The target was Antitoxin, or possibly one domain of it.

Target sequence: MTVTAMRQAKQGKDDHSPVVAAFWDFSAGREKLSEAERLQQIRDGFAADLVQAVKATFTLPERSLETLLNASISTLERRRRERKVLDPVASERLDRIAMVCQLAEDVFESRQAAAEWMSRANRSLGDQAPIMLCETEIGAKQVRRVLNALDWGGAA

Starting minibinder sequence: MKKLVARLREYMSDEFVDALLRLIRRGADRADLEDFLAENGGDNPEAHDIVDSYLDAMDRIISQ

This is the structural model for those sequences.
């Protein structure tokens, strides 16, 4: 196997992770929804399978995932095994994360770069990872403000 | 970002621009980016002006 083939295979695995793709497909689908449709989906609850998608996409430790979704890992895993939905709190947080991630994808023009930015401690955000700030609406507003600054750079 | 990248590439190498973008992706703040510019921007006043203008604009938006 050549060095080029080995580099291609490693890069292809990262680019073709179906669990990560599932998160970004979920995220992209939300741009087309009205606020009423988003609200209804949050009330109905998202598939618990999305928890694994979030964990993989942002490389979250289990304790971070529990904090972000307001549920223990054992609860999240049980709902996934039983093919149940997440409760409204976790679903609202996932909706908010997905919306912020669409902005990040637009800013960085790369899903991989957006995921890296969202998951790393950020000095402009008090050394917190942007995704963890999305636990609250106020935190997500701060994240959006930084992303807009990176994107618009001086636009009125 | 496209505007910053396009302007910087008129004066700086692709390696400089790629490194700057990598720092931004990794959560660098103004001080980090100023240090990068001091170490890597050389004696290139256009690149310094472009990055400084971008950072000033970013601070204005964040401080709102």
């Amino acid at each position: 196997m050549t060095v080029t083939a080995m580099r291609q295979a490693k890069q292809g695995k990262d680019d073709h992770s179906p669990v990560v793709a599932a998160f970004w497909d979920f995220s992209a689908g939300r741009e087309k929804l009205s606020e009423a449709e988003r609200l209804q989906q949050i009330r109905d609850g998202f598939a618990a399978d999305l928890v694994q998608a979030v964990k993989a996409t942002f490389t979250l430790p289990e304790r971070s995932l529990e904090t972000l979704l307001n549920a223990s890992i054992s609860t999240l895993e049980r709902r996934r095994r039983e093919r149940k939905v997440l409760d409204p709190v976790a679903s609202e947080r996932l909706d908010r994360i997905a919306m912020v991630c669409q902005l990040a994808e637009d800013v960085f023009e790369s899903r991989q770069a957006a995921a890296e930015w969202m998951s790393r401690a950020n000095r402009s955000l008090g050394d917190q990872a942007p995704i963890m700030l999305c636990e609250t609406e106020i935190g997500a507003k701060q994240v959006r403000r930084v992303l807009n600054a990176l994107d618009w750079g001086g636009a009125a | 970002m496209k505007k910053l990248v396009a302007r910087l590439r008129e004066y700086m190498s692709d390696e400089f621009v790629d490194a700057l973008l990598r720092l931004i992706r990794r959560g660098a703040d103004r001080a980090d980016l100023e240090d990068f510019l001091a170490e890597n921007g050389g004696d290139n006043p256009e690149a310094h002006d472009i990055v400084d203008s971008y950072l000033d604009a970013m601070d204005r938006i964040i401080s709102q």

All structures and binding outcomes here were computed, and no affinity measurement backs them.

The first variant changed binder residue 61, in helix 4, with I61A, which was expected to help greatly. Isoleucine had rested against the target's A149. Alanine instead packed on the target's R145 and V146, and its backbone hydrogen-bonded to R145, so the smaller side chain may have let the helix sit closer. Elsewhere, binder K3 gained contact with target W152, while binder I24 and I62 lost their packing on target L150 and V146, respectively. This became the best design so far.

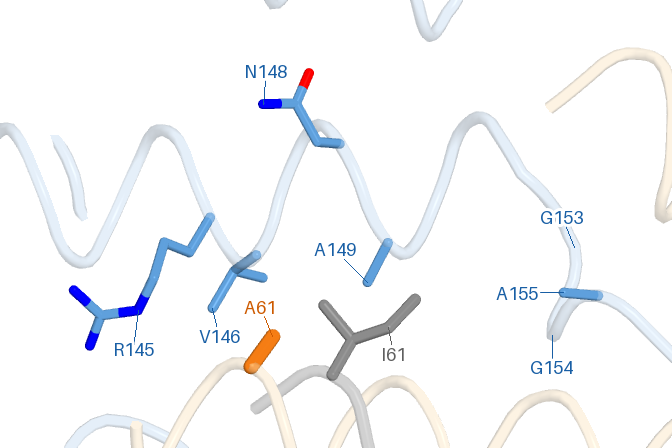
I61A, with the old side chain gray, the new one orange, and target residues including R145, V146 and A149 blue. Here and below, any dashes link polar atoms that lie close in one sampled model; the text goes by what most predictions agree on, which may be fewer bonds.

L4I, in binder helix 1, was computed to be unfavorable and was dropped. Leucine had made no steady contact with the target, and isoleucine only grazed the target's G153. The contacts did not explain the decline.

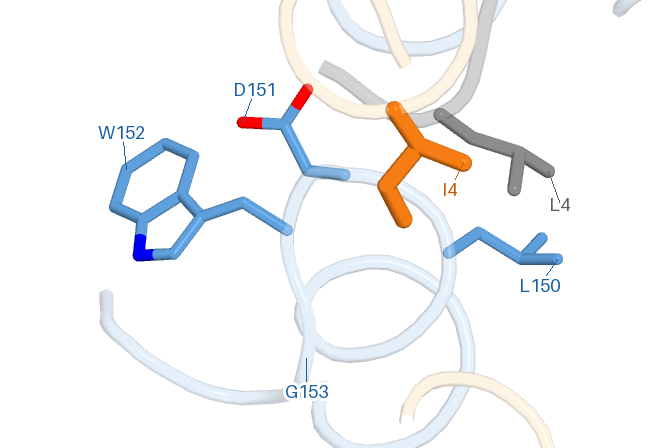
L4I beside target L150, D151, W152 and G153.

With L4N at the same position, the binder was far less likely to bind, by the model, and no reliable pose emerged. Since both replacements fared worse, leucine may have supported the binder's own fold: isoleucine and especially asparagine suit a helix less well.

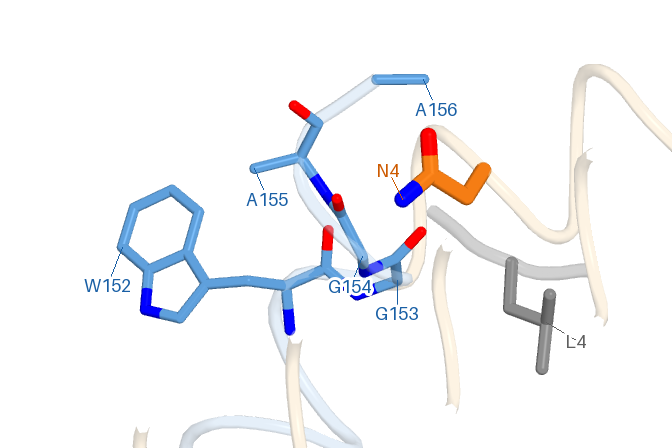
L4N laid onto the earlier design's pose, near target W152, G153 and G154.

The next variant paired I24V in binder helix 2 with A57V in helix 4, and the predicted effect was strongly negative. Like isoleucine, V24 only brushed the target's W117 and L150. V57 packed on the target's A149 and W152, where alanine had merely skimmed A149, but binder R25 lost its salt bridge to target E116. Neither change could be blamed alone, and neither was kept.

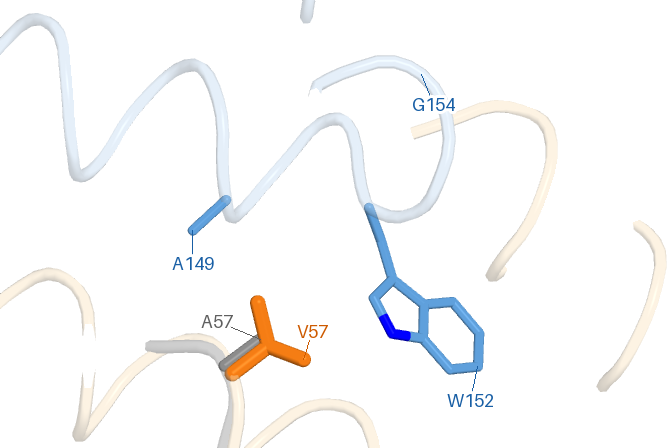
A57V with target A149, W152 and G154.

M58S, in binder helix 4, was expected to hurt badly. Methionine had lain across the target's V146, A149 and L150, whereas the serine variant could not be placed with confidence. A short polar side chain probably left this hydrophobic patch uncovered.

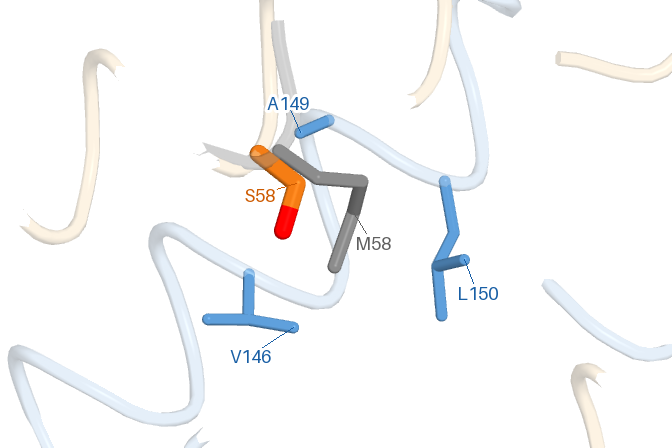
M58S laid onto the earlier design's pose, facing target V146, A149 and L150.

D18Q, in binder helix 2, left predicted binding about the same. Neither residue made lasting contact with the target, which fitted the indifference to losing a charge here. The best design so far kept D18.

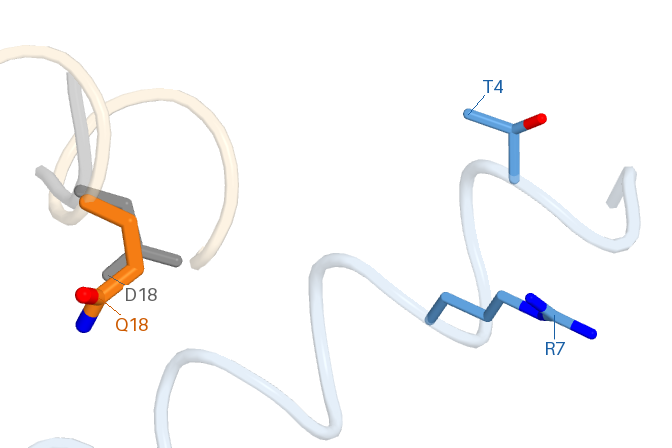
D18Q with target T4 and R7.

Y54Q, in binder helix 4, was computed to be favorable. Tyrosine had packed on the target's L150. Glutamine hydrogen-bonded to the backbone of target A149 and G154 and lay against G153, suggesting that a flexible amide suited the exposed backbone at the end of the target's helix. Binder I24 regained its packing on target L150, while binder M58 lost that on A149. Q54 joined A61 in the best design so far.

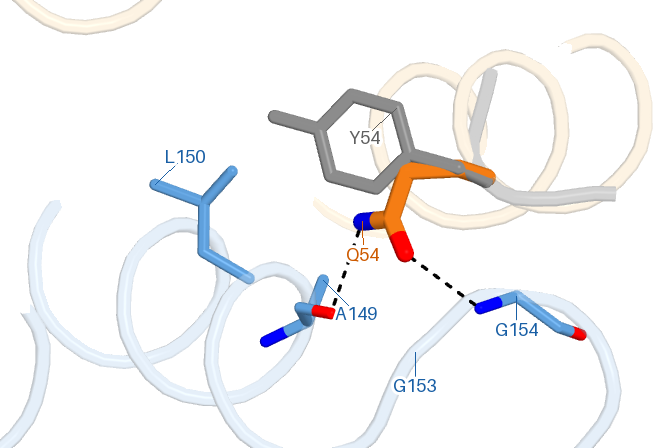
Y54Q among target A149, L150, G153 and G154.

For D29P, in the loop after binder helix 2, the predicted effect was strongly negative. Aspartate had formed a salt bridge with the target's R123 and packed on both R123 and S124. Proline kept only the packing on R123. The missing charge was a likely cause, though proline could also have distorted the loop.

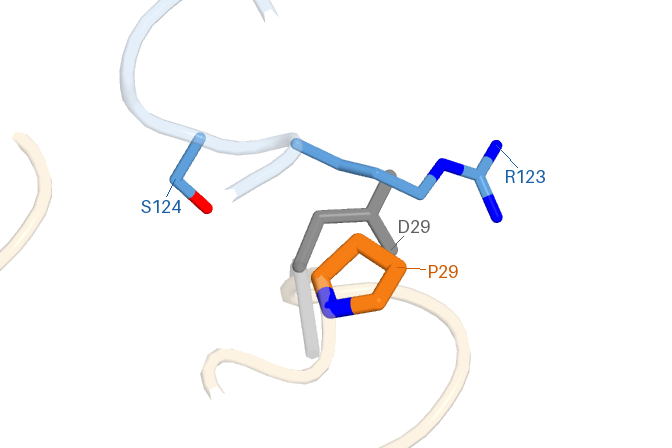
D29P next to target R123 and S124.

R26K, in binder helix 2, was computed to be roughly neutral and was not adopted. Arginine had formed a salt bridge with the target's E116, but had also pressed against the like-charged R120. Lysine simply packed on R120, so losing an attraction and easing a repulsion may have cancelled out.

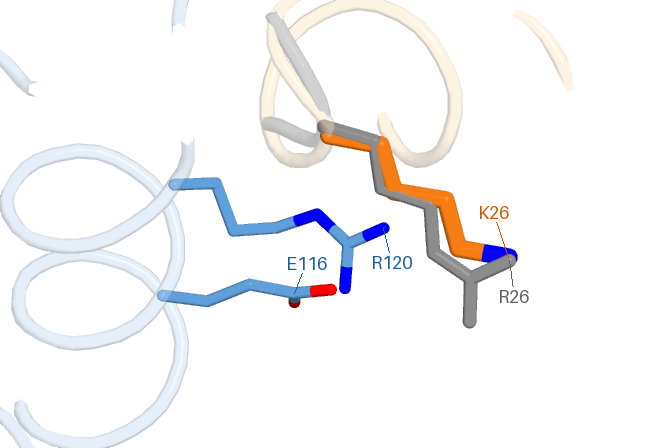
R26K with target E116 and R120.

Q54F and I62R together, both in binder helix 4, were expected to hurt considerably. F54 packed on the target's L150 and W152 but had no amide to continue glutamine's hydrogen bonds. R62 stayed against target S124 and lost the bond from its own backbone to Q142. Binder A61 also came away from target V146. New packing appeared, with binder L4 and R7 on target W152 and binder D32 on target R123, but evidently did not compensate. The share of each change was unknown.

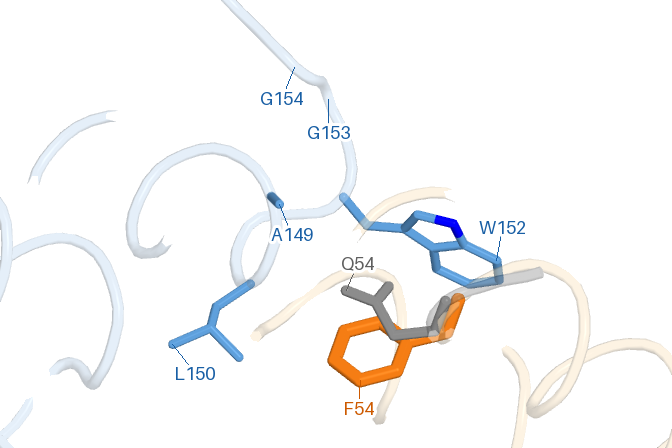
Q54F near target A149, L150, W152 and G154.

G27L, just after binder helix 2, made binding much less likely, by the model. Glycine had made a backbone-to-backbone hydrogen bond with the target's R123, and with leucine no dependable complex was predicted. The loop may have needed glycine's flexibility, or the close approach may have left no room for a side chain.

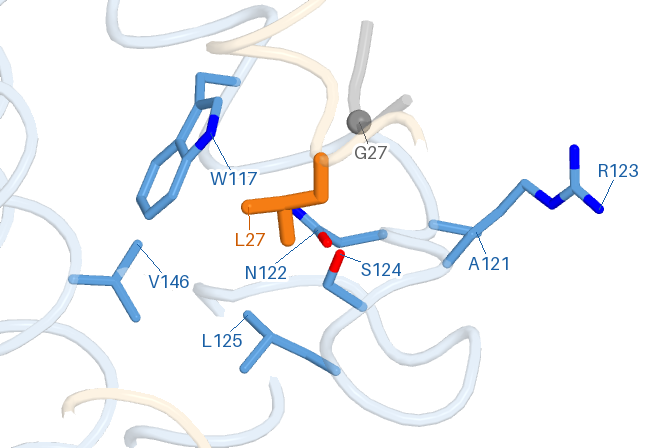
G27L laid onto the earlier design's pose, by target W117, A121, N122 and R123.

At the binder's N-terminus, M1I had a negative predicted effect. Methionine had packed on the target's V107, F108 and L150, with its backbone hydrogen-bonded to V107 and D151. Isoleucine kept the packing on F108 and L150 and bonded to L150's backbone, but lost V107 and D151. The longer, unbranched methionine seemed to fit this hydrophobic site better.

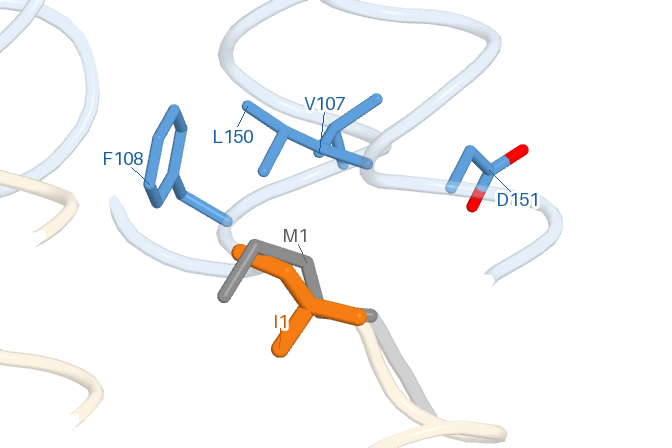
M1I against target V107, F108, L150 and D151.

Combining G27D in the binder loop with A57Y in helix 4 was computed to be highly unfavorable. G27 had bonded to the backbone of target R123, and A57 had lightly touched target A149 and G154. The variant had no trustworthy pose to compare. The result echoed G27L, although the bulky tyrosine could also have contributed.

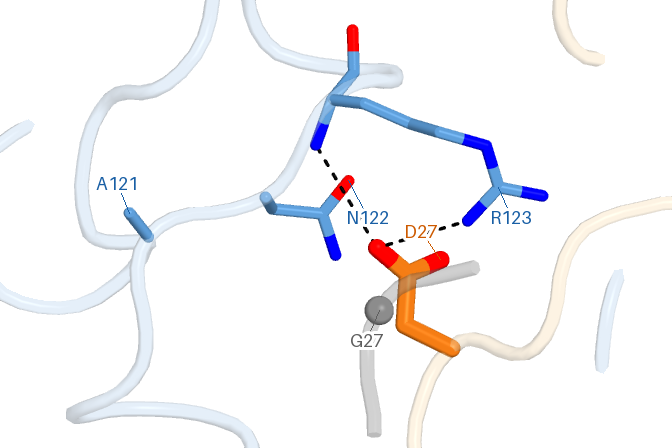
G27D beside target A121, N122 and R123.

M1I returned alongside Q64H, at the binder's C-terminus, and the pair was expected to hurt severely. I1 again lost the target's V107 and D151. H64 packed on target R145 as glutamine had, and binder R7 gained a hydrogen bond to the backbone of target G154. The drop exceeded that for M1I alone, which implicated histidine, but the contacts did not show why.

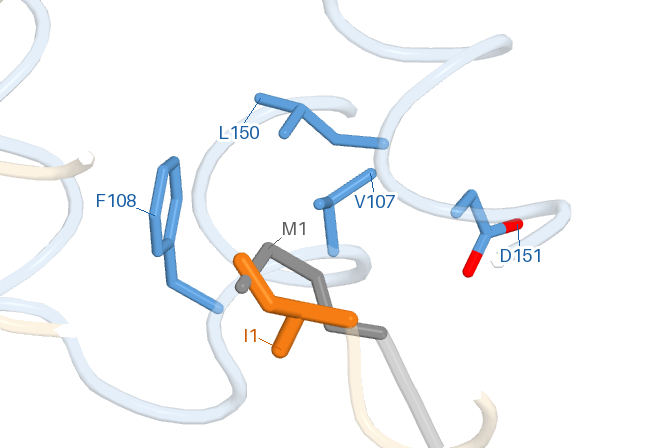
M1I, from the variant with Q64H, at target V107, F108, L150 and D151.

R25Y, in binder helix 2, left the design far less likely to bind, by the model. Tyrosine preserved arginine's packing on the target's F108 and A113 but could not form its salt bridge with E116. Binder G27 also lost its backbone bond to target R123. Arginine probably suited the site by offering both a greasy stem and a charged tip.

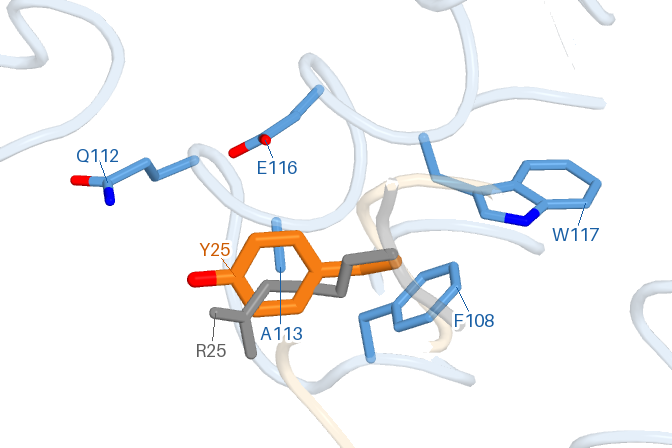
R25Y with target F108, A113 and E116.

The predicted effect of A61Y, in binder helix 4, was sharply negative. Alanine had nestled against the target's R145 and V146, while tyrosine yielded no convincing pose. Together with the gain from I61A, this suggested that there was room for only a small side chain.

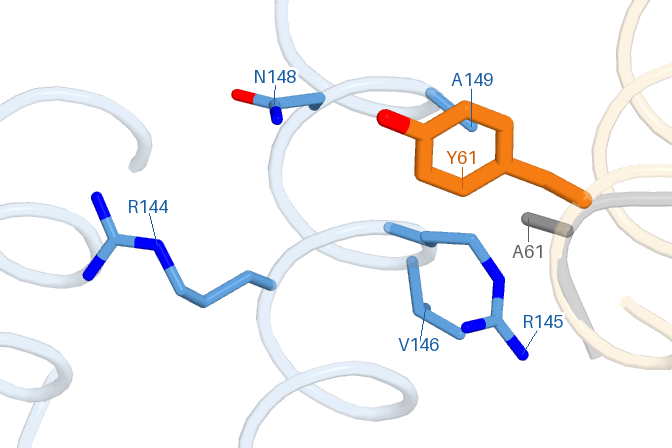
A61Y laid onto the earlier design's pose, near target R145, V146 and A149.

K3F in binder helix 1, made together with R26Q in helix 2, was expected to help. F3 packed on the target's W152 as lysine had, now setting an aromatic ring against the tryptophan. Q26 kept the packing on target R120 without arginine's repulsion, but gave up the salt bridge to E116. Binder K2 also lost its salt bridge to target E109. Either change could have driven the gain, and both entered the best design so far.

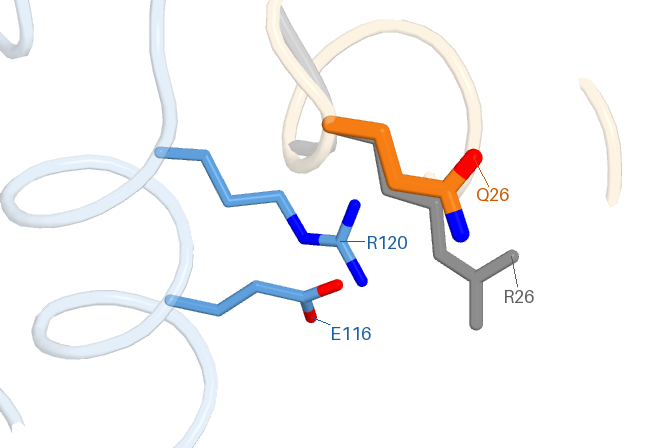
R26Q with target E116 and R120.

I24V in binder helix 2 plus I62R in helix 4 was computed to be very unfavorable. I24 had packed on the target's L150, and I62 had packed on S124 and bonded through its backbone to Q142. No reliable pose remained. Both changes had appeared in other poor variants, but neither was tested alone.

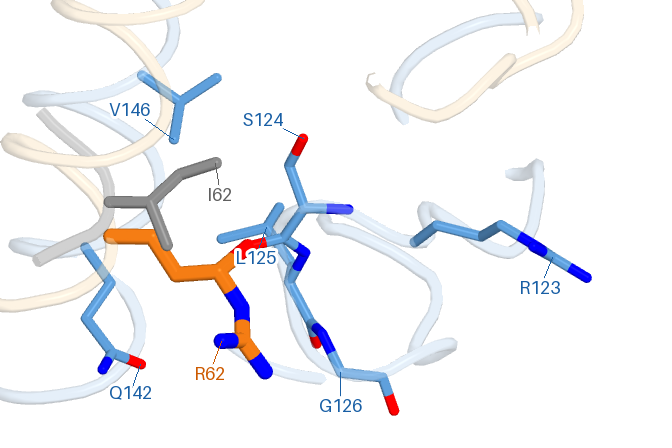
I62R near target S124, Q142 and V146.

The best design overall carried K3F, R26Q, Y54Q and I61A. It was far more likely to bind than the start, by the model, and its interface was predicted with confidence.

Final sequence: MKFLVARLREYMSDEFVDALLRLIRQGADRADLEDFLAENGGDNPEAHDIVDSQLDAMDRAISQ

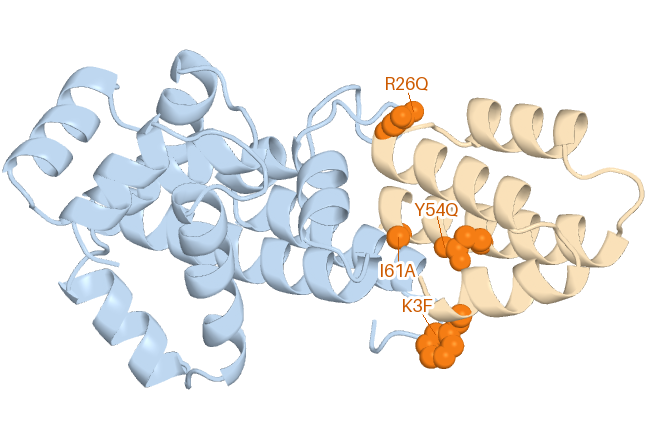
The final complex, with the target pale blue, the binder pale orange, and side chains differing from the start as orange spheres.

The predictions favored hydrophobic cover for the target's V107, F108 and L150, supplied by binder M1, I24 and M58. They favored a small residue at binder position 61, against target R145 and V146, and glutamine at 54 to hydrogen-bond with the backbone of target A149. Among charged and loop residues, they favored binder R25 opposite target E116, and binder G27 and D29 at target R123, which also formed a salt bridge with binder D32. An aromatic at binder position 3, facing target W152, and a neutral residue at 26, beside target R120, were favored as a pair.

The predictions weighed against bulk at binder position 61, a short polar residue at 58, and the replacements tried for M1, L4, R25, G27 and D29. Changes to binder I24, A57, I62 and Q64 also looked best avoided, though that evidence came only from combined changes.